Substitutions in a minibinder against NADH-quinone oxidoreductase subunit C

A tryptophan on one of the target's helices is the landmark of this site, and two phenylalanines of the starting binder rest against it. The target is NADH-quinone oxidoreductase subunit C from the Terrabacteria group, and the binder has 66 residues and three helices. Every structure and binding outcome here is computed, and none is measured.

Target sequence: MRIEELRERVCAMYPDLCPLFSIEFGDGTIAVPLERIHSALADLKDMGFDRLGMVTAVDRGEDFELVYRLQSRTLRAGMFVKTMVPRSDPKIPSVCDLWPAANWQEREVYDLFGVVFEGHPDLRRILLPDDWVGHPLRKDYQDERIIRRPDYI

Starting binder: RNLSDEEIDRLLREAGERKREKFGPEFDVDEFAESNMWFLEFMKEKGPDGRERKIEVIELAIELMR

Predicted structure:
Amino acid sequence: MRIEELRERVCAMYPDLCPLFSIEFGDGTIAVPLERIHSALADLKDMGFDRLGMVTAVDRGEDFELVYRLQSRTLRAGMFVKTMVPRSDPKIPSVCDLWPAANWQEREVYDLFGVVFEGHPDLRRILLPDDWVGHPLRKDYQDERIIRRPDYI
Amino acid sequence: RNLSDEEIDRLLREAGERKREKFGPEFDVDEFAESNMWFLEFMKEKGPDGRERKIEVIELAIELMR
Repeated sequence: MRIEELRERVCAMYPDLCPLFSIEFGDGTIAVPLERIHSALADLKDMGFDRLGMVTAVDRGEDFELVYRLQSRTLRAGMFVKTMVPRSDPKIPSVCDLWPAANWQEREVYDLFGVVFEGHPDLRRILLPDDWVGHPLRKDYQDERIIRRPDYI
Repeated sequence: RNLSDEEIDRLLREAGERKREKFGPEFDVDEFAESNMWFLEFMKEKGPDGRERKIEVIELAIELMR
């Protein structure tokens, strides 16, 4: 699917979000309000985005920006979906019900940023030990155990 | 120290193989490596410490899984 066709289909589905459609890394990107993120991702899966290639976050200060990379073999397309989660109450619905690959990726985001994925079957740290304090990819994280080389080499 | 994309890919695949040992053969190391490479691309735009800090966390996680 060409990006112009993807834009047309996404804009027909969500006319109010069409101004938020952009191109990143050569793929279509759409920003979605937090209250619509699960239904938007479900709709895109039904469109043919059957693979979840990435779930991640970016610390924007007052918010975490959640970024989902979706891929479709049938459409021969990739896309990004973004939403903002308030830093003060960082909760978002899990999408493990849509893609099994979300399981470990959501745990990684929880581990590193402290975003809580509601409905996740086993949300706990996956990279760092269970007793680790804090979330090292937050901008305000201060812990000398995450230090630059050469202390680890 | 700035790791090349090739060195980062190798690091991610090592971390992914360690996770596959824990989670079983259905864990897709290629998907893990690809998703983390996208993570690192997004982190380049988003803060001075984000990419470097993610790499340090991955290296620490590999060391702790040994």

Binder F27 and F32 meet that tryptophan, W104, while K19 and F23 in helix 1 cover target I126. Helix 2 lays W38, F39 and F42 across target F25, M54, T56 and their neighbours. Helix 3 runs along target L112, L127, L128, P136 and L137. Every substitution is made in the binder, on the running best.

Design 1. The E31Q variant is predicted to bind about as tightly as the starting binder. This helix 2 glutamate only grazes target R51, A101 and W104, whereas glutamine lies against W104 and hydrogen bonds to the L52 backbone. The closer contact brings no clear benefit, and E31 stays.

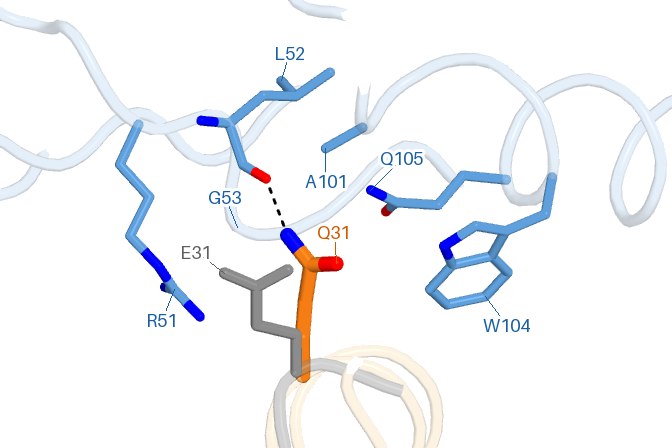
E31Q near target R51, L52 and W104, with the old side chain gray, the new one orange and target residues blue. In every panel, a dashed line is a polar contact in that particular model; the discussion ignores those that don't recur across predictions.

Design 2. V57E merits a note, because it is predicted to impair binding. In helix 3, valine nestles against target L112, L128, P136 and I146. The glutamate variant cannot be placed reliably on the target, plausibly because burying a charge among nonpolar side chains is costly. V57 stays.

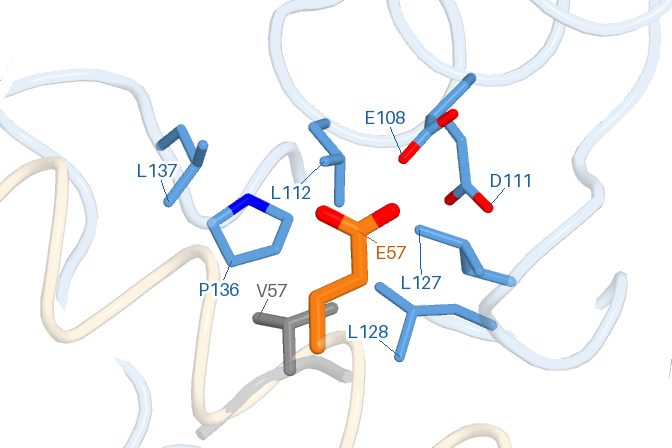
V57E laid onto the earlier design's pose, among target L112, L128 and P136.

Design 3. With S35L in place, the binder is expected to underperform the running best. The helix 2 serine lightly touches target G53, M54, W104 and Q105. With leucine the modelled pose is uncertain, so crowding by the larger side chain is only an inference. S35 stays.

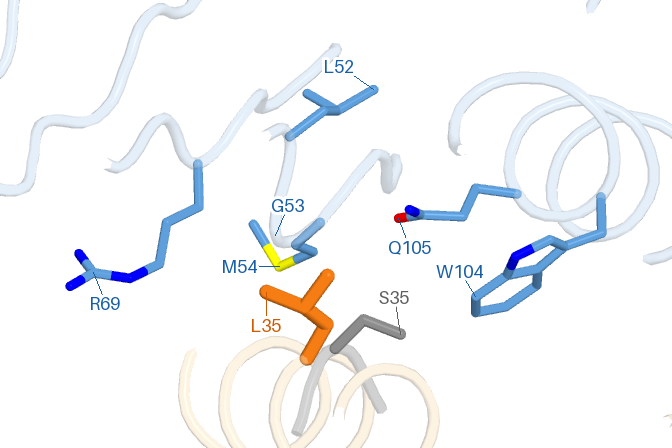
S35L laid onto the earlier design's pose, beside target G53, M54, W104 and Q105.

Design 4. G47D on the target: a predicted improvement. This loop glycine has no lasting contact, while aspartate brushes target V58, D59 and K139. Binder E41 also loses its packing against target F25. Attraction to K139 or a less flexible loop might help, but such light contacts do not settle the cause. G47D is carried forward.

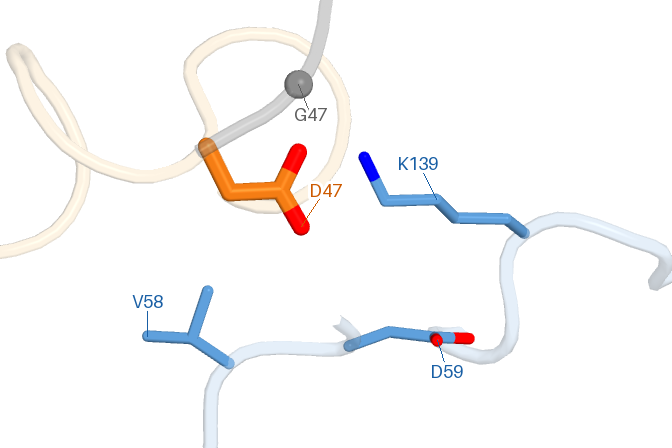
G47D with target V58, D59 and K139.

Design 5. Substitution F39V, set against the running best: predicted to outperform it by a wide margin. The helix 2 phenylalanine reaches target T56, F113 and L137, whereas valine sits on M54 and T56. Binder F42 now also meets target T56, and binder E45 meets target F25. The smaller side chain may let the helix settle better against the target's strands. F39V is carried forward.

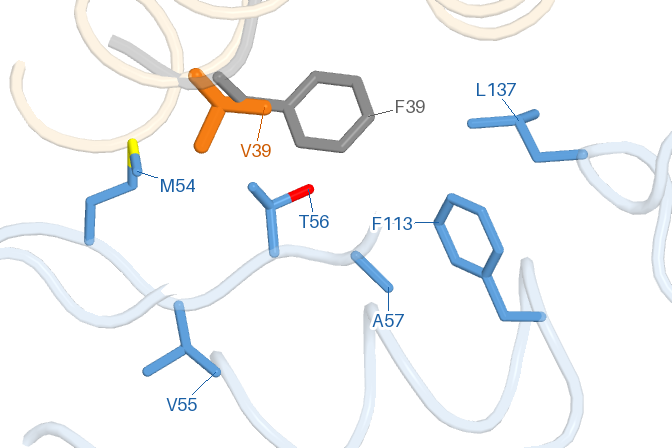
F39V with target M54, T56, F113 and L137.

Design 6. Status of A61L: predicted affinity retained from the running best. Alanine and leucine both contact target L127 from helix 3. The added bulk finds no new partner, which may be why it adds nothing. A61 stays.

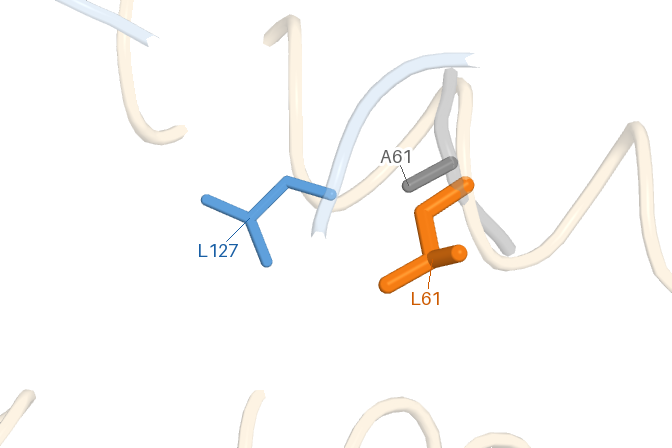
A61L beside target L127.

Design 7. The E45S variant is computed to bind about as tightly as the running best. The helix 2 glutamate leans on target F25, which serine scarcely reaches. That contact therefore seems to contribute little. E45 stays.

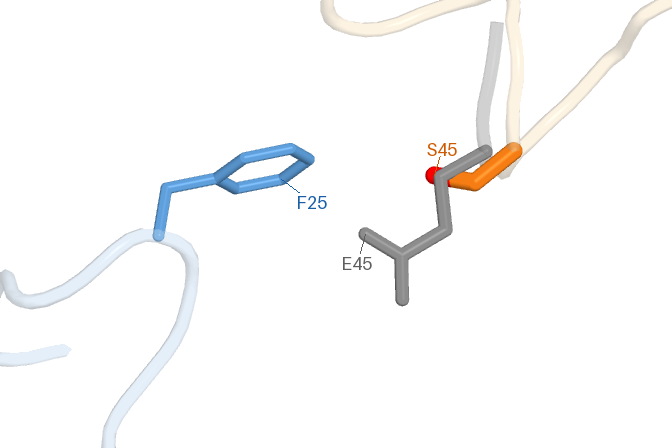
E45S beside target F25.

Design 8. N36K is worth a look, because it severely impairs predicted binding. The helix 2 asparagine hydrogen bonds to target E108, while lysine forms a salt bridge with E108 and presses on W104. Despite some new packing elsewhere, binder E31 loses a hydrogen bond to target W104, and binder W38 and F42 lose target M54 and V58, respectively. The longer side chain may disturb the helix's fit by more than a charge pair can repay. N36 stays.

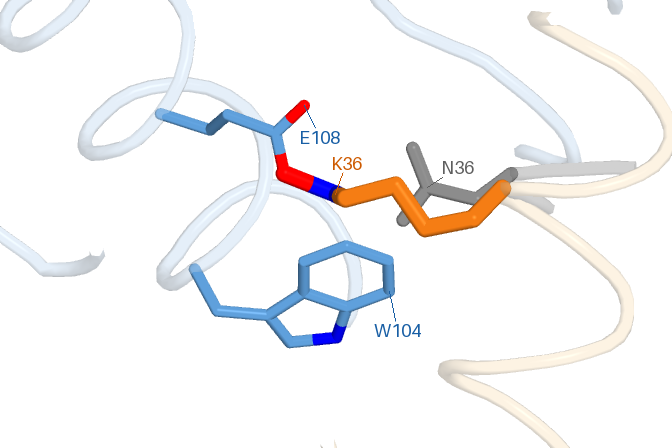
N36K with target W104 and E108.

Design 9. With E45W in place, the modelled binder appears to match the running best. Tryptophan rests on target F25, as glutamate does. Binder S35 gains packing on target Q105 but loses its hydrogen bond to the G53 backbone, and binder E31 and F32 lose contacts with target W104. Together with E45S, this suggests a tolerant position. E45 stays.

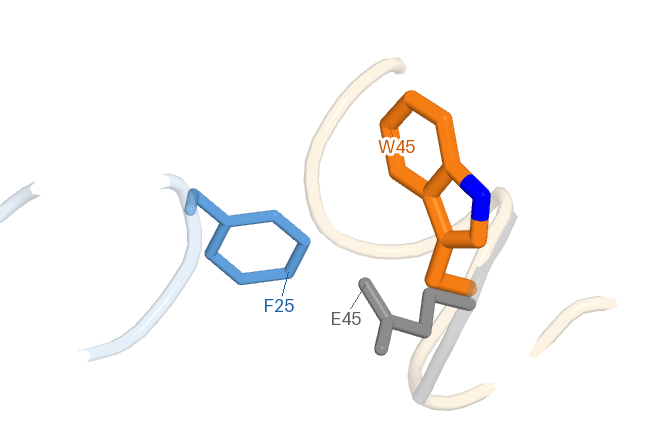
E45W beside target F25.

Design 10. R53M on the target: a predicted wash. The helix 3 arginine hydrogen bonds to the backbone of target P136 and lies against L137. Methionine gives up that bond but contacts target P136, L137 and I146, so nonpolar packing may compensate. R53 stays.

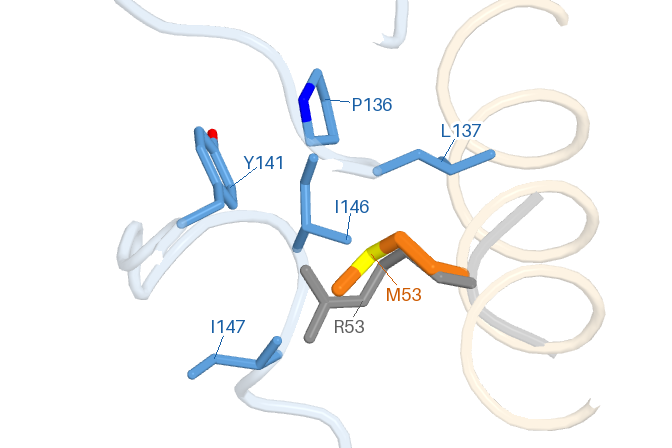
R53M with target P136, L137 and I146.

Design 11. Substitution V57W, set against the running best: predicted to fall far short of it. Valine here contacts target L112, L127, L128 and P136. Tryptophan keeps L128 and P136 but trades the others for target W132, Y141 and I147. The ring is probably too large for the space valine occupies. V57 stays.

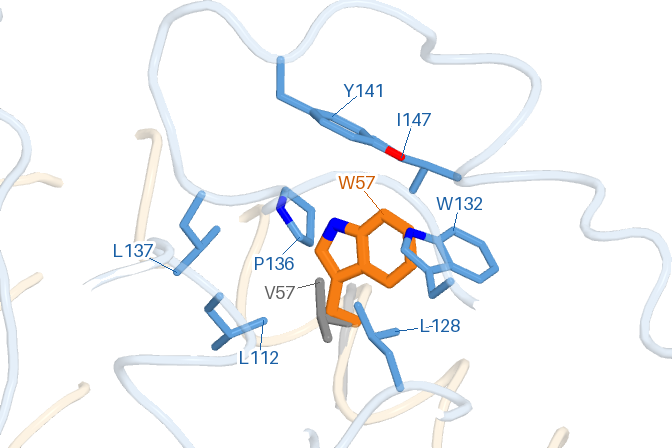
V57W among target L112, L128, W132, P136, Y141 and I147.

Design 12. Status of V57I: computed affinity about level with the running best. Isoleucine keeps target L112, L128 and P136 and exchanges L127 for L137. Read alongside glutamate and tryptophan, this suggests a preference for a modest aliphatic side chain. V57 stays.

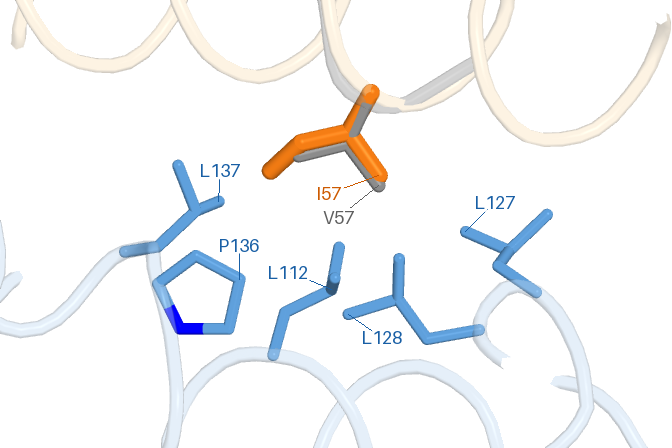
V57I among target L112, L127, L128, P136 and L137.

Design 13. The K19L variant is predicted to bind far more tightly than the running best. The helix 1 lysine contacts target I126 and L127 and hydrogen bonds to the I126 backbone. Leucine keeps only the packing on I126. Elsewhere, binder R53 gains target I146 and binder V57 loses target L127. Leucine plausibly covers this nonpolar spot without the cost of drawing a charge out of water. K19L is carried forward.

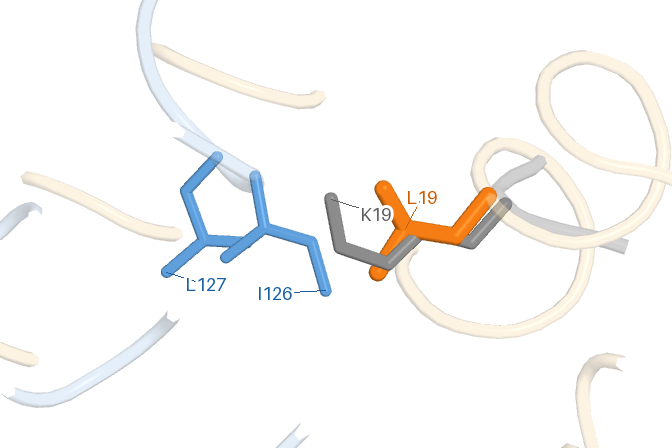
K19L with target I126 and L127.

Design 14. R53W merits a note, because it hardly moves predicted binding. Tryptophan preserves arginine's hydrogen bond to the target P136 backbone and its contacts with L137 and I146, and adds packing on P136. Binder L64 gains target W132, while binder V57 loses target I146. As with methionine, the charge seems dispensable. R53 stays.

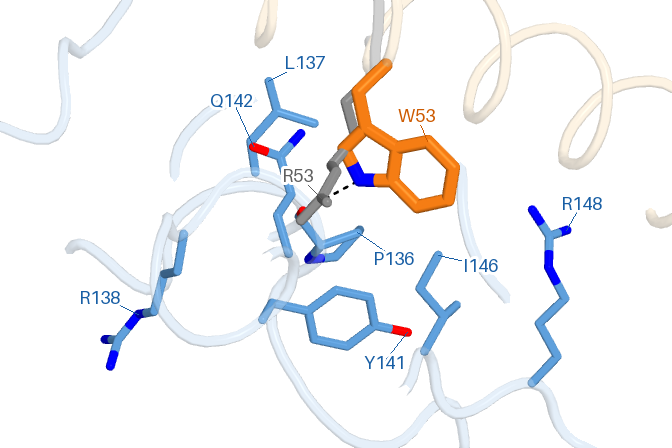
R53W with target P136, L137 and I146.

Design 15. With F42G in place, the binder is predicted to underperform the running best. Phenylalanine spans target F25, M54, T56, V58 and V67, whereas glycine only skims F25. Binder E45 loses its contact with F25 too. Lost nonpolar packing is the likely cause, and glycine may also loosen helix 2. F42 stays.

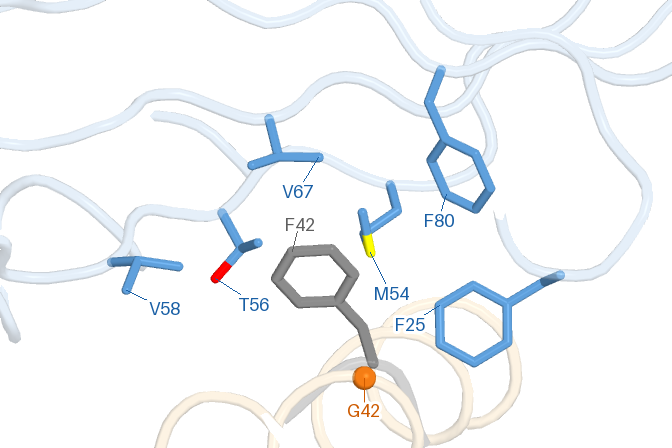
F42G with target F25, M54, T56, V58 and V67.

Design 16. L19H on the target: a predicted impairment. Histidine keeps leucine's contact with target I126 and adds a hydrogen bond to its backbone. Lysine makes such a bond too, and both trail leucine, so nonpolar character seems to matter more here. L19 stays.

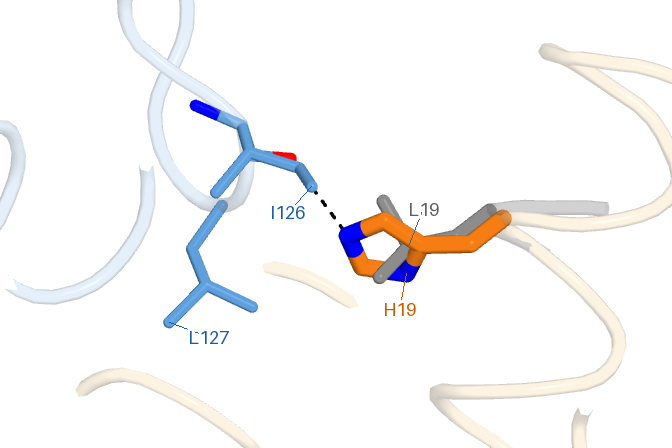
L19H with target I126 and L127.

Design 17. Substitution F27L, set against the running best: predicted to match it. Either side chain reaches target W104 from the binder's loop. Binder F23 also picks up target R124, and binder V57 regains target L127. An aromatic ring appears unnecessary at this position. F27 stays.

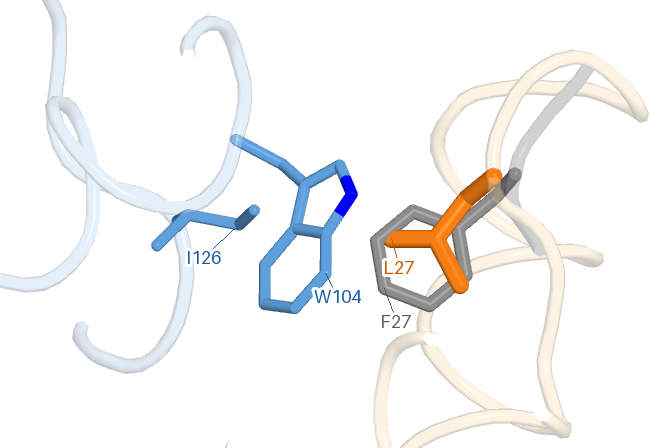
F27L with target W104 and I126.

Design 18. Status of R1M: expected affinity retained from the running best. Neither residue holds a persistent target contact from the binder's N-terminus, which fits the neutral result. Binder F23 gains a contact with target R107, to no evident effect. R1 stays.

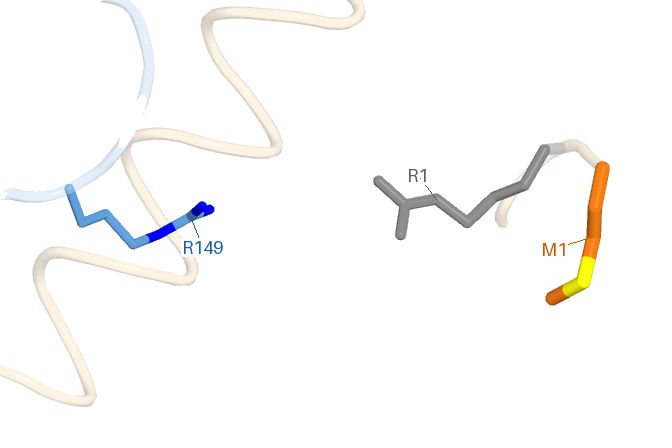
R1M with target R149.

Design 19. The F42I variant is predicted to bind about as tightly as the running best. Isoleucine keeps target F25 and M54, gives up T56, V58 and V67, and adds F80. Binder M43 now meets target F113, and binder K46 contacts target V58 and forms a salt bridge with target E65. Given the glycine result, the position seems to need nonpolar bulk, though not necessarily a ring. F42 stays.

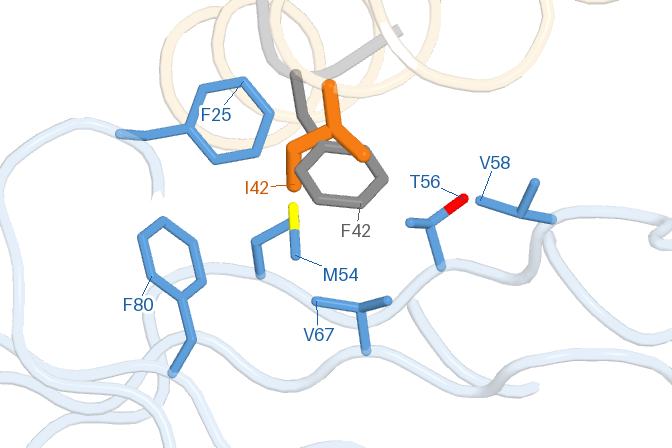
F42I with target F25, M54, T56, V58, V67 and F80.

The best design overall is K19L+F39V+G47D. It is predicted to bind far better than the starting binder, and its interface is modelled with confidence.

Final binder: RNLSDEEIDRLLREAGERLREKFGPEFDVDEFAESNMWVLEFMKEKDPDGRERKIEVIELAIELMR

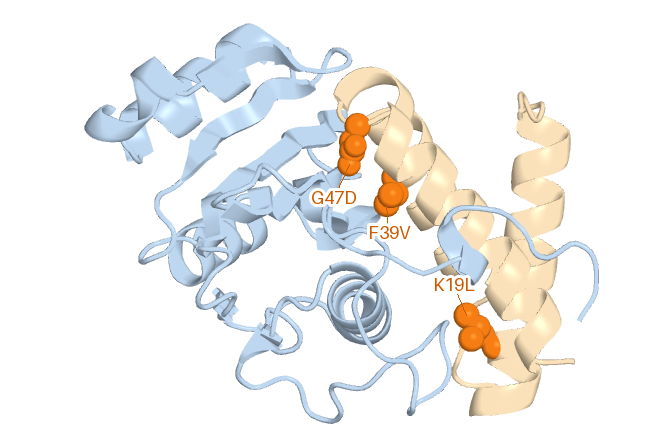
The final complex, with the target pale blue, the binder pale orange and the side chains of K19L+F39V+G47D as orange spheres.

Against this target, the predictions favor nonpolar side chains sized to their sites. The largest gains come from leucine at binder position 19, against target I126, and valine at 39, against target M54 and T56. Position 42 does best with phenylalanine or isoleucine over target F25 and M54, and position 57 with valine or isoleucine among target L112, L128 and P136. Aspartate is favored over glycine at 47, for reasons that remain unclear.

The predictions also favor keeping the small polar residues of helix 2. In the final model, binder S35 hydrogen bonds to target Q105 and the G53 backbone, and binder N36 to target E108. Binder W38 packing and the salt bridges from binder E34 and K54 to target R51 and E108 persist, though no design tests them. Binder positions 1, 27, 31, 45, 53 and 61 accept the substitutions tried without clear gain.

For predicted affinity, the choices to avoid are lysine or histidine at 19, leucine at 35, lysine at 36, phenylalanine at 39, glycine at 42, and glutamate or tryptophan at 57. In these models, a side chain that fits appears to count for more than an added hydrogen bond or salt bridge.